Designing a minibinder against YwzG

The binder covers a mixed surface on YwzG, a putative DNA-binding protein from Euryarchaeota. The target's helices present tyrosines among acidic and basic side chains, its strands add a tryptophan and another tyrosine, and a neighbouring loop carries arginine and proline.

Target sequence: MSSIFERFEKEMRRGAIQVALMCLLEEEHYGYEITKSLKNSGLKVEEGTLYPLLRRLEKDELLSSRWDTGDSRPRKYYAVTEYGKGVRENWLEFFKSINGSVEEFETNLKNGKGD

Starting binder sequence: DPLAEFVSDALELAAFAEDDPDEITPAMLAYARRLYRELNRTKTDTRKLRRAKRMLRDLIRRVQ

Predicted structure:
């Protein structure tokens, strides 16, 4: 609807996508699978943004990857590393903490307005 | 959607080639050429598809 909301939504999605990726990649997945999983979960990311992000997470050693060049179609598979799992747990706790804080303010709003 | 997967593969391969050009294998290059042919045969014309075709062309030319 509003272009202002779309801009704010895009900014908020970035953190959620990184946490979601580290959760999704507990099991190994290849690029197109990742795009579909994010879309189905309401966190659609354009490939032009997703693949550089995956590469950055790999450079930070949060993800590992391997190329499968066996048959007719090379595919790059990604998975969270052990280091990434630790960071993921901290991010999940932080994300939940922030959500809890927002819910507290929302509760105050509803109690003040009666709806 | 086969076209959406081709575009996704093209964008991933191009991103990999930008960061790790020395790790491009003959199989990857062969796939890039195949993707380029497939994307050039479609009548669909979107910004994403045009970007994918351009990035593949640049990849193929750079390795030659």
């Amino acid at each position: 609807m509003s272009s202002i909301f779309e801009r704010f939504e895009k900014e908020m999605r970035r953190g959620a996508i990184q946490v979601a990726l580290m959760c999704l990649l507990e099991e190994e997945h290849y690029g197109y699978e990742i795009t579909k999983s994010l879309k189905n979960s309401g966190l659609k990311v354009e490939e032009g943004t997703l693949y550089p992000l995956l590469r950055r997470l790999e450079k930070d050693e949060l993800l590992s990857s391997r190329w499968d060049t066996g048959d007719s179609r090379p595919r790059k598979y990604y998975a969270v590393t052990e280091y990434g799992k630790g960071v993921r747990e901290n991010w999940l706790e932080f994300f939940k903490s922030i959500n809890g804080s927002v819910e507290e303010f929302e509760t105050n709003l509803k109690n003040g307005k009666g709806d | 959607d086969p076209l959406a997967e081709f575009v996704s593969d093209a964008l991933e391969l191009a991103a990999f080639a930008e960061d790790d050009p020395d790790e491009i294998t003959p199989a990857m290059l062969a796939y890039a050429r195949r993707l380029y042919r497939e994307l050039n045969r479609t009548k669909t014309d979107t910004r994403k598809l045009r970007r994918a075709k351009r990035m593949l062309r640049d990849l193929i030319r750079r390795v030659q």

All structures and binding outcomes here are computed predictions, and none is an experimental finding.

The binder has 64 residues and three helices. Its first helix runs across the target's Tyr32, Tyr51 and Arg55, its second meets the target's Trp67, Arg73 and Pro74, and its third reaches the target's Glu46 and Glu47. Each variant carries one mutation in the binder and is compared with the baseline, the best design so far. A mutation is carried forward only if it improves on that baseline.

Problem. True or false: the Glu12 to Gln variant, altered in the first helix, would outperform the starting design in predicted binding.

Solution. False, the two are predicted to tie. Glutamine lacks glutamate's charge but has nearly its shape, and it still rests against the target's Tyr51 and hydrogen bonds to Tyr78. Elsewhere, the binder's Asp1 backbone and Glu5 gain hydrogen bonds to the target's Tyr32 and Tyr30 respectively, while the binder's Leu11 slips off Tyr51. Glu12 stays.

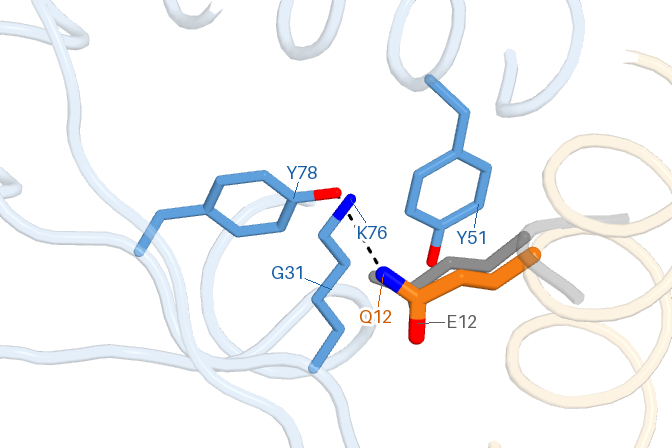
Glu12 to Gln, with the old side chain in gray, the new one in orange and the target's residues, including Tyr51, Lys76 and Tyr78, in blue. Dashes in these pictures mark polar contacts in a single prediction; only those that persist from model to model count as bonds in the text.

Problem. What would you expect if Lys48, in the third helix, were changed to His?

Solution. Expect weaker binding, according to the prediction. Lysine forms salt bridges with the target's Glu46 and Glu47, whereas histidine only grazes Glu46. Shorter and mostly uncharged at neutral pH, histidine is probably a poor partner for this acidic patch.

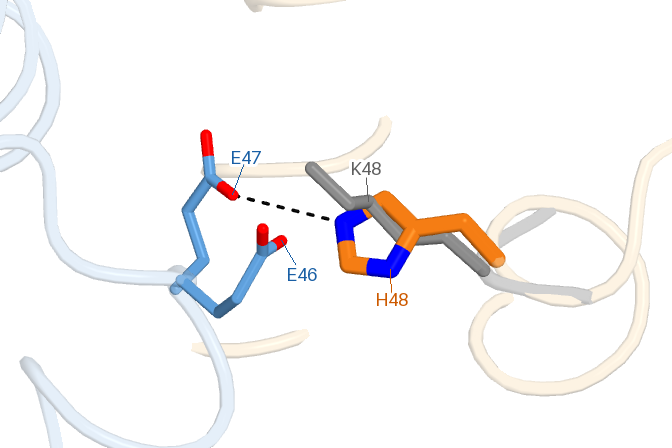
Lys48 to His beside the target's Glu46 and Glu47.

Problem. Does the Leu11 to Ala variant, altered in the first helix, show enhanced predicted affinity over the baseline?

Solution. No, the predicted affinity is comparable. Alanine still touches the target's Glu47 and Tyr51, which suggests that leucine's extra carbons add little. The binder's Asp19 gains a salt bridge to the target's Lys59, but its Ser8 leaves Glu47 and its Lys48 approaches the target's like-charged Lys44.

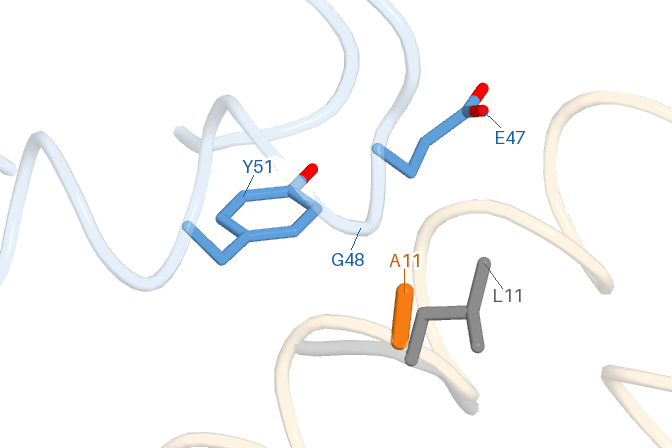
Leu11 to Ala near the target's Glu47, Gly48 and Tyr51.

Problem. Does Ala15 to Asp, in the first helix, improve predicted binding, or is it a liability?

Solution. It improves predicted binding. Alanine hardly reaches the target's Tyr51, while aspartate sits against Tyr51 and Pro52 and forms a salt bridge with Arg55. The binder's Asp20 gives up its own bridge to Arg55, and its Asp19 gains one to the target's Lys59. A short acid seems to suit this spot by filling space and meeting a positive charge at once. Asp15 joins the baseline.

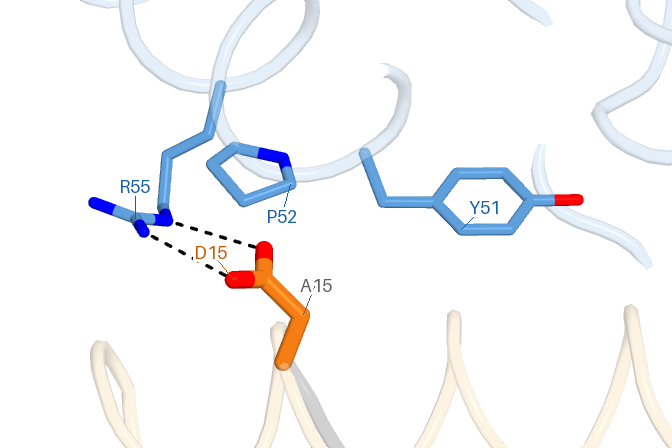
Ala15 to Asp with the target's Tyr51, Pro52 and Arg55.

Problem. True or false: the Glu5 to Met variant, altered early in the first helix, would outperform the baseline in predicted binding.

Solution. True, it is predicted to bind better. Glutamate lies against the target's Tyr32 and forms salt bridges with Arg73 and Arg75. Methionine gives up those bridges and packs against both Tyr32 and Arg73, while the binder's Asp9 takes over the pairing with Arg73. The likely benefit is that a flexible, nonpolar chain fits between ring and arginine while a neighbour handles the charge. Met5 is carried forward.

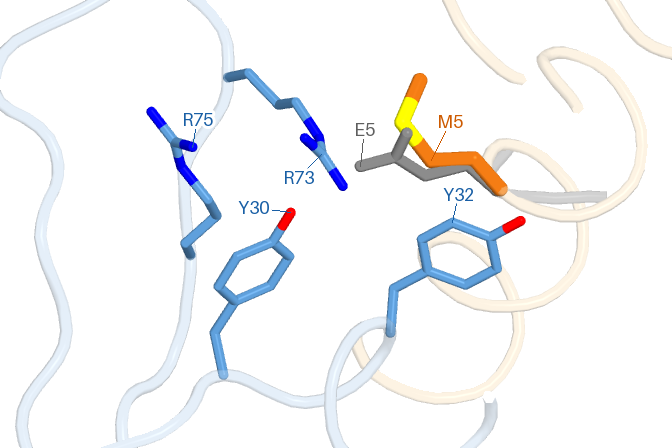
Glu5 to Met among the target's Tyr30, Tyr32, Arg73 and Arg75.

Problem. What would you expect if Glu12 to Gln were applied to the baseline that now carries Met5 and Asp15?

Solution. Expect weaker binding in the model. Glutamine again keeps the contact with the target's Tyr51 and the hydrogen bond to Tyr78, and the binder's Ser8 gains a backbone hydrogen bond with Tyr51. However, the binder's Asp9 loses its salt bridge to the target's Arg73. The starting design had no such bridge to lose, which may be why the same mutation was neutral there.

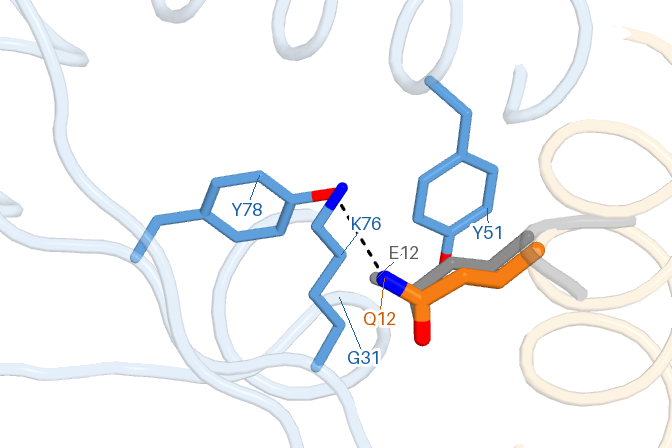
Glu12 to Gln near the target's Tyr51, Lys76 and Tyr78.

Problem. Does the Phe16 to Asn variant, altered in the first helix, show enhanced predicted affinity?

Solution. No, it is computed to be comparable. Both side chains lean on the target's Trp67, and asparagine adds a hydrogen bond to Lys76, while the binder's Asp1 loses its backbone hydrogen bond to the target's Tyr32. An aromatic ring appears to be optional here.

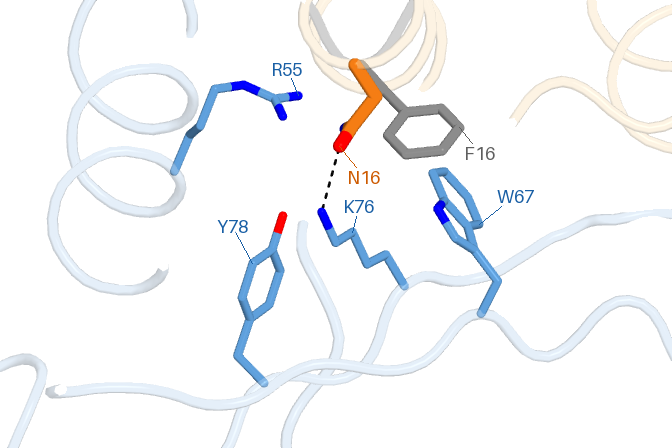
Phe16 to Asn beside the target's Trp67, Lys76 and Tyr78.

Problem. Does Glu12 to Ile improve predicted binding, or is it a liability?

Solution. It is predicted to be a severe liability. Glutamate lies against the target's Tyr51 and hydrogen bonds to Tyr78, a bond that isoleucine's branched hydrocarbon cannot make. Losing it may matter, but the variant has no reliably placed complex, so its contacts cannot supply an explanation.

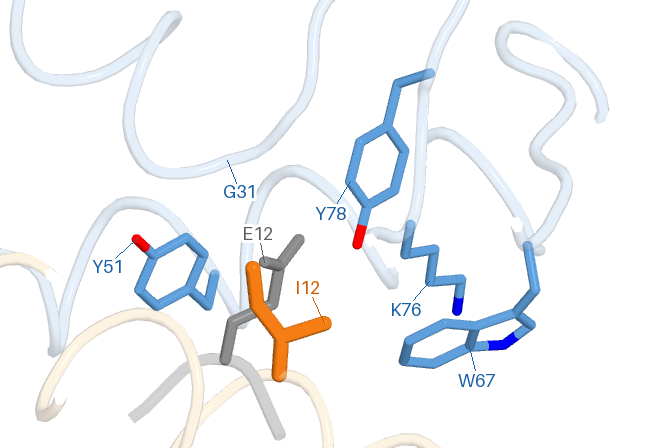
Glu12 to Ile with the target's Tyr51, Trp67, Lys76 and Tyr78.

Problem. True or false: the Leu11 to Tyr variant would outperform the baseline in predicted binding.

Solution. True, the model puts it ahead. Tyrosine keeps leucine's contacts with the target's Glu47 and Tyr51 and extends over Gly48, although the binder's Ser8 loses touch with Glu47. Glycine has no side chain, so it leaves an open stretch of helix that a flat ring can plausibly cover better than leucine does. Tyr11 enters the baseline.

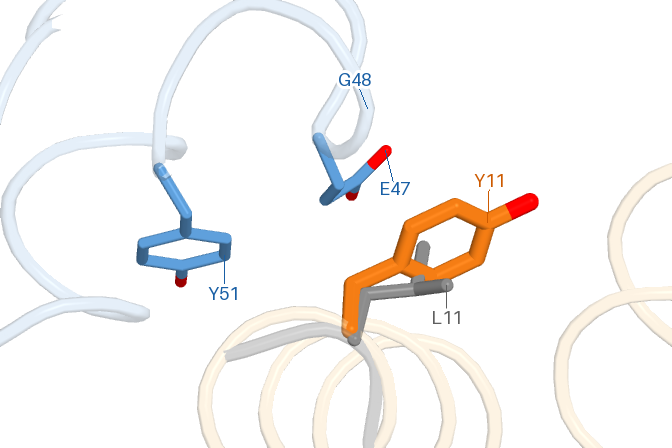
Leu11 to Tyr beside the target's Glu47, Gly48 and Tyr51.

Problem. What would you expect if Ser8, in the first helix, were changed to Glu?

Solution. Expect much weaker binding, as modelled. Serine nestles against the target's Tyr32 and hydrogen bonds to Tyr51. Glutamate keeps these contacts, reaches Thr35 and Glu47, and hydrogen bonds to Thr35, but it puts its negative charge close to that of Glu47. The binder's Ala4 also comes away from Tyr32. Repulsion and crowding probably outweigh the added contacts.

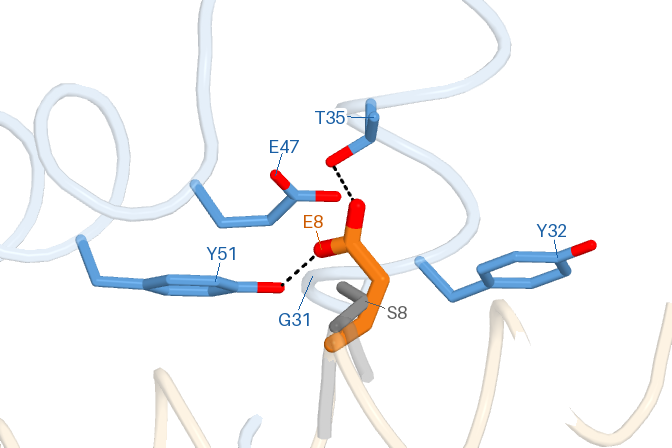
Ser8 to Glu among the target's Tyr32, Thr35, Glu47 and Tyr51.

Problem. Does the Tyr31 to His variant, altered in the second helix, show enhanced predicted affinity?

Solution. No, its predicted affinity is diminished. Histidine, like tyrosine, rests on the target's Arg73 and Pro74. The binder's Arg34 gains a hydrogen bond to the backbone of the target's Ser72, but Asp9 on the binder loses its salt bridge to Arg73. The larger tyrosine ring may help hold that arginine in position.

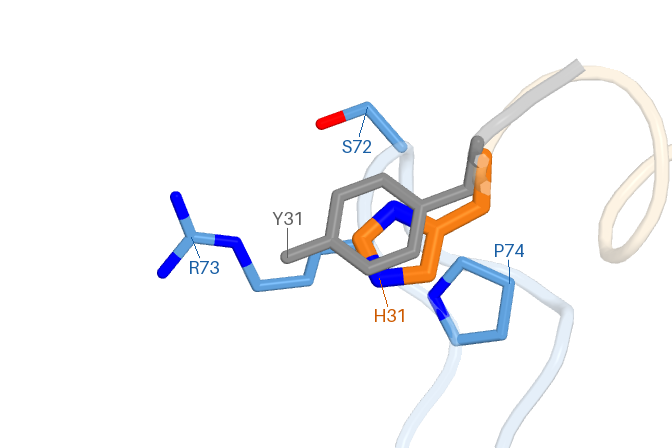
Tyr31 to His at the target's Ser72, Arg73 and Pro74.

Problem. Does Tyr11 to Phe improve predicted binding, or is it a liability?

Solution. Neither; it is neutral in the prediction. Phenylalanine covers the target's Glu47, Gly48 and Tyr51 just as tyrosine does. Since the two differ only by a hydroxyl, the earlier gain at this position probably comes from the ring. Tyr11 stays.

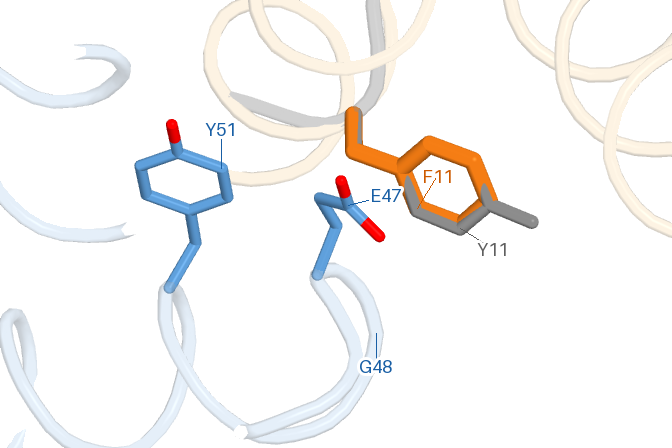
Tyr11 to Phe near the target's Glu47, Gly48 and Tyr51.

Problem. True or false: the Ala27 to Thr variant, altered in the second helix, would outperform the baseline in predicted binding.

Solution. False, they are expected to tie. Alanine only brushes the target's Thr69 and Pro74, and the larger threonine makes fuller contact with Pro74. That small addition at the edge of the interface seems to count for little.

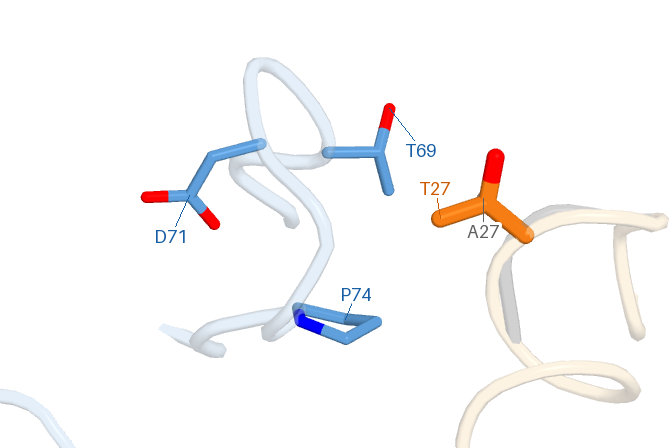
Ala27 to Thr near the target's Thr69, Asp71 and Pro74.

Problem. What would you expect if Met5 were changed to Tyr?

Solution. Expect weaker binding in this prediction. Tyrosine keeps methionine's contacts with the target's Tyr32 and Arg73 and adds a hydrogen bond to Arg73, but the binder's Asp1 loses its backbone hydrogen bond to Tyr32. That bond also disappears in the neutral Asn16 variant, so its loss is unlikely to be the whole reason. A rigid ring may simply fit less well than a pliable chain.

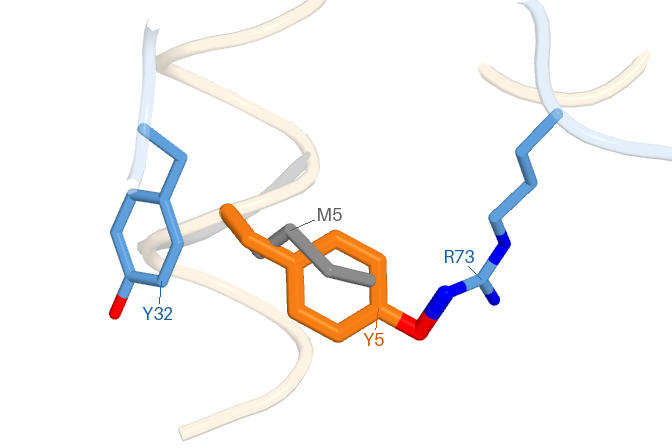
Met5 to Tyr beside the target's Tyr32 and Arg73.

Problem. Does the Met28 to Tyr variant, altered in the second helix, show enhanced predicted affinity?

Solution. No, the computed affinity is greatly diminished. Methionine spans the target's Trp67 and Pro74, whereas tyrosine touches only Trp67. As with His31, the binder's Asp9 loses its bridge to the target's Arg73, and the binder's Arg34 bonds to the backbone of the target's Ser72. The bulky ring probably disturbs the way this loop sits against the binder.

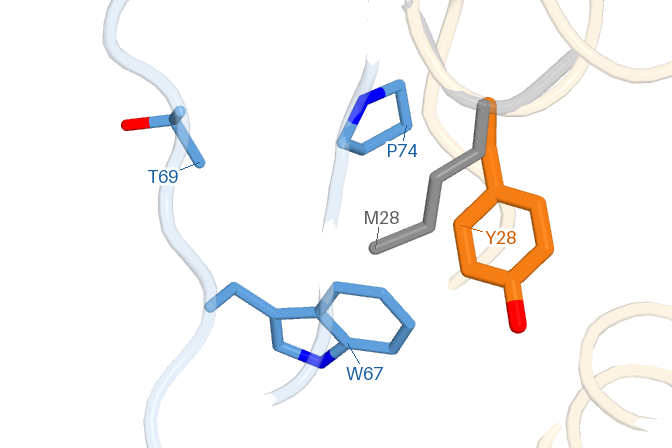
Met28 to Tyr with the target's Trp67, Thr69 and Pro74.

Problem. Does Phe16 to Tyr improve predicted binding, or is it a liability?

Solution. Neither; it is modelled as neutral. Either ring lies against the target's Trp67, and the added hydroxyl finds no partner on the target. Together with the asparagine result, this suggests a tolerant position.

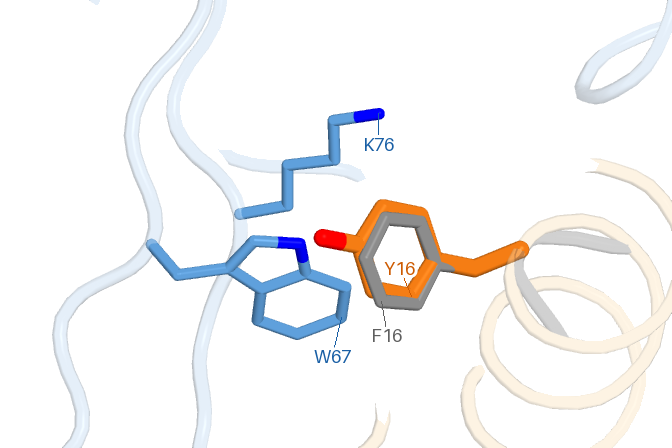
Phe16 to Tyr next to the target's Trp67 and Lys76.

Problem. True or false: the Glu12 to Asn variant would outperform the baseline in predicted binding.

Solution. False, it is predicted to underperform. Asparagine preserves the contact with the target's Tyr51 and the hydrogen bond to Tyr78, so the local contacts do not explain the drop. The binder's Lys48 shifts away from the target's Lys44 and against Glu47. As with glutamine on a Met5 baseline, the salt bridge from the binder's Asp9 to the target's Arg73 is lost, which may be the cost.

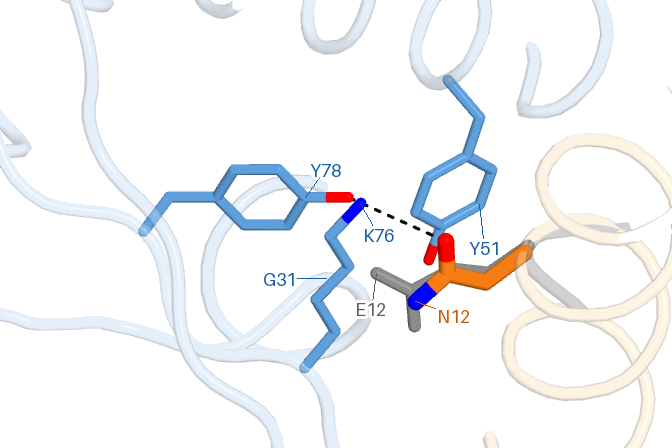
Glu12 to Asn near the target's Tyr51, Lys76 and Tyr78.

Problem. What would you expect if Glu12 to Ile were applied to the baseline that now includes Tyr11?

Solution. Expect much weaker binding, by the model's account. Isoleucine touches the target's Tyr51, Trp67 and Lys76 but gives up glutamate's hydrogen bond to Tyr78. The binder's Asp15 also loses its packing against the target's Tyr51 and Pro52, though the binder's Lys48 settles against the target's Glu47. Isoleucine fares worse than either amide, which suggests that this site needs a polar group.

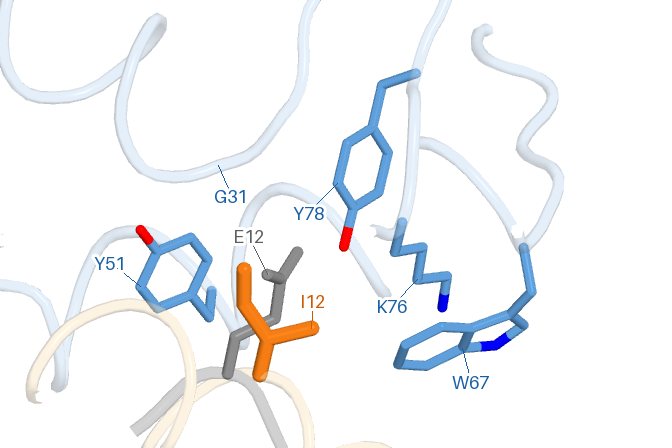
Glu12 to Ile among the target's Tyr51, Trp67, Lys76 and Tyr78.

The best design overall combines Ala15 to Asp, Glu5 to Met and Leu11 to Tyr. It is predicted to bind far better than the starting design, and its interface is modelled with confidence.

Final binder sequence: DPLAMFVSDAYELADFAEDDPDEITPAMLAYARRLYRELNRTKTDTRKLRRAKRMLRDLIRRVQ

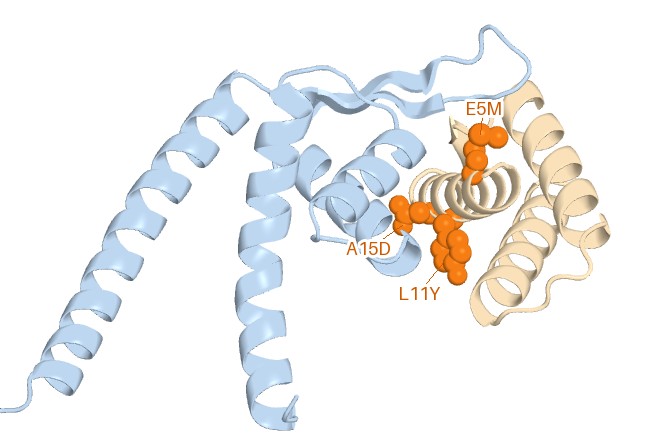
The final complex, with the target in pale blue, the binder in pale orange and the side chains that differ from the start as orange spheres.

The predictions favor a binder whose first helix carries most of the interface. Around the target's Tyr51, they favor a small serine at binder position 8, an aromatic ring at 11 to cover the target's Gly48, and glutamate at 12 to hydrogen bond with the target's Tyr78. Aspartates at binder positions 15 and 19 meet the target's basic Arg55, with Asp19 also reaching Lys59, and the binder's Lys48 complements the target's acidic Glu46 and Glu47.

Around the target's Arg73 and Pro74, the predictions favor flexible methionines at binder positions 5 and 28, tyrosine at 31, and Asp9 as the arginine's charged partner. Binder positions 16 and 27 tolerate the substitutions tried. The changes to avoid most are glutamate at 8, isoleucine at 12 and tyrosine at 28, followed by amides at 12, tyrosine at 5 and histidine at 31 or 48. Extra contacts alone are a poor guide, since the modelled gains come from side chains that appear to match the shape and charge of their site.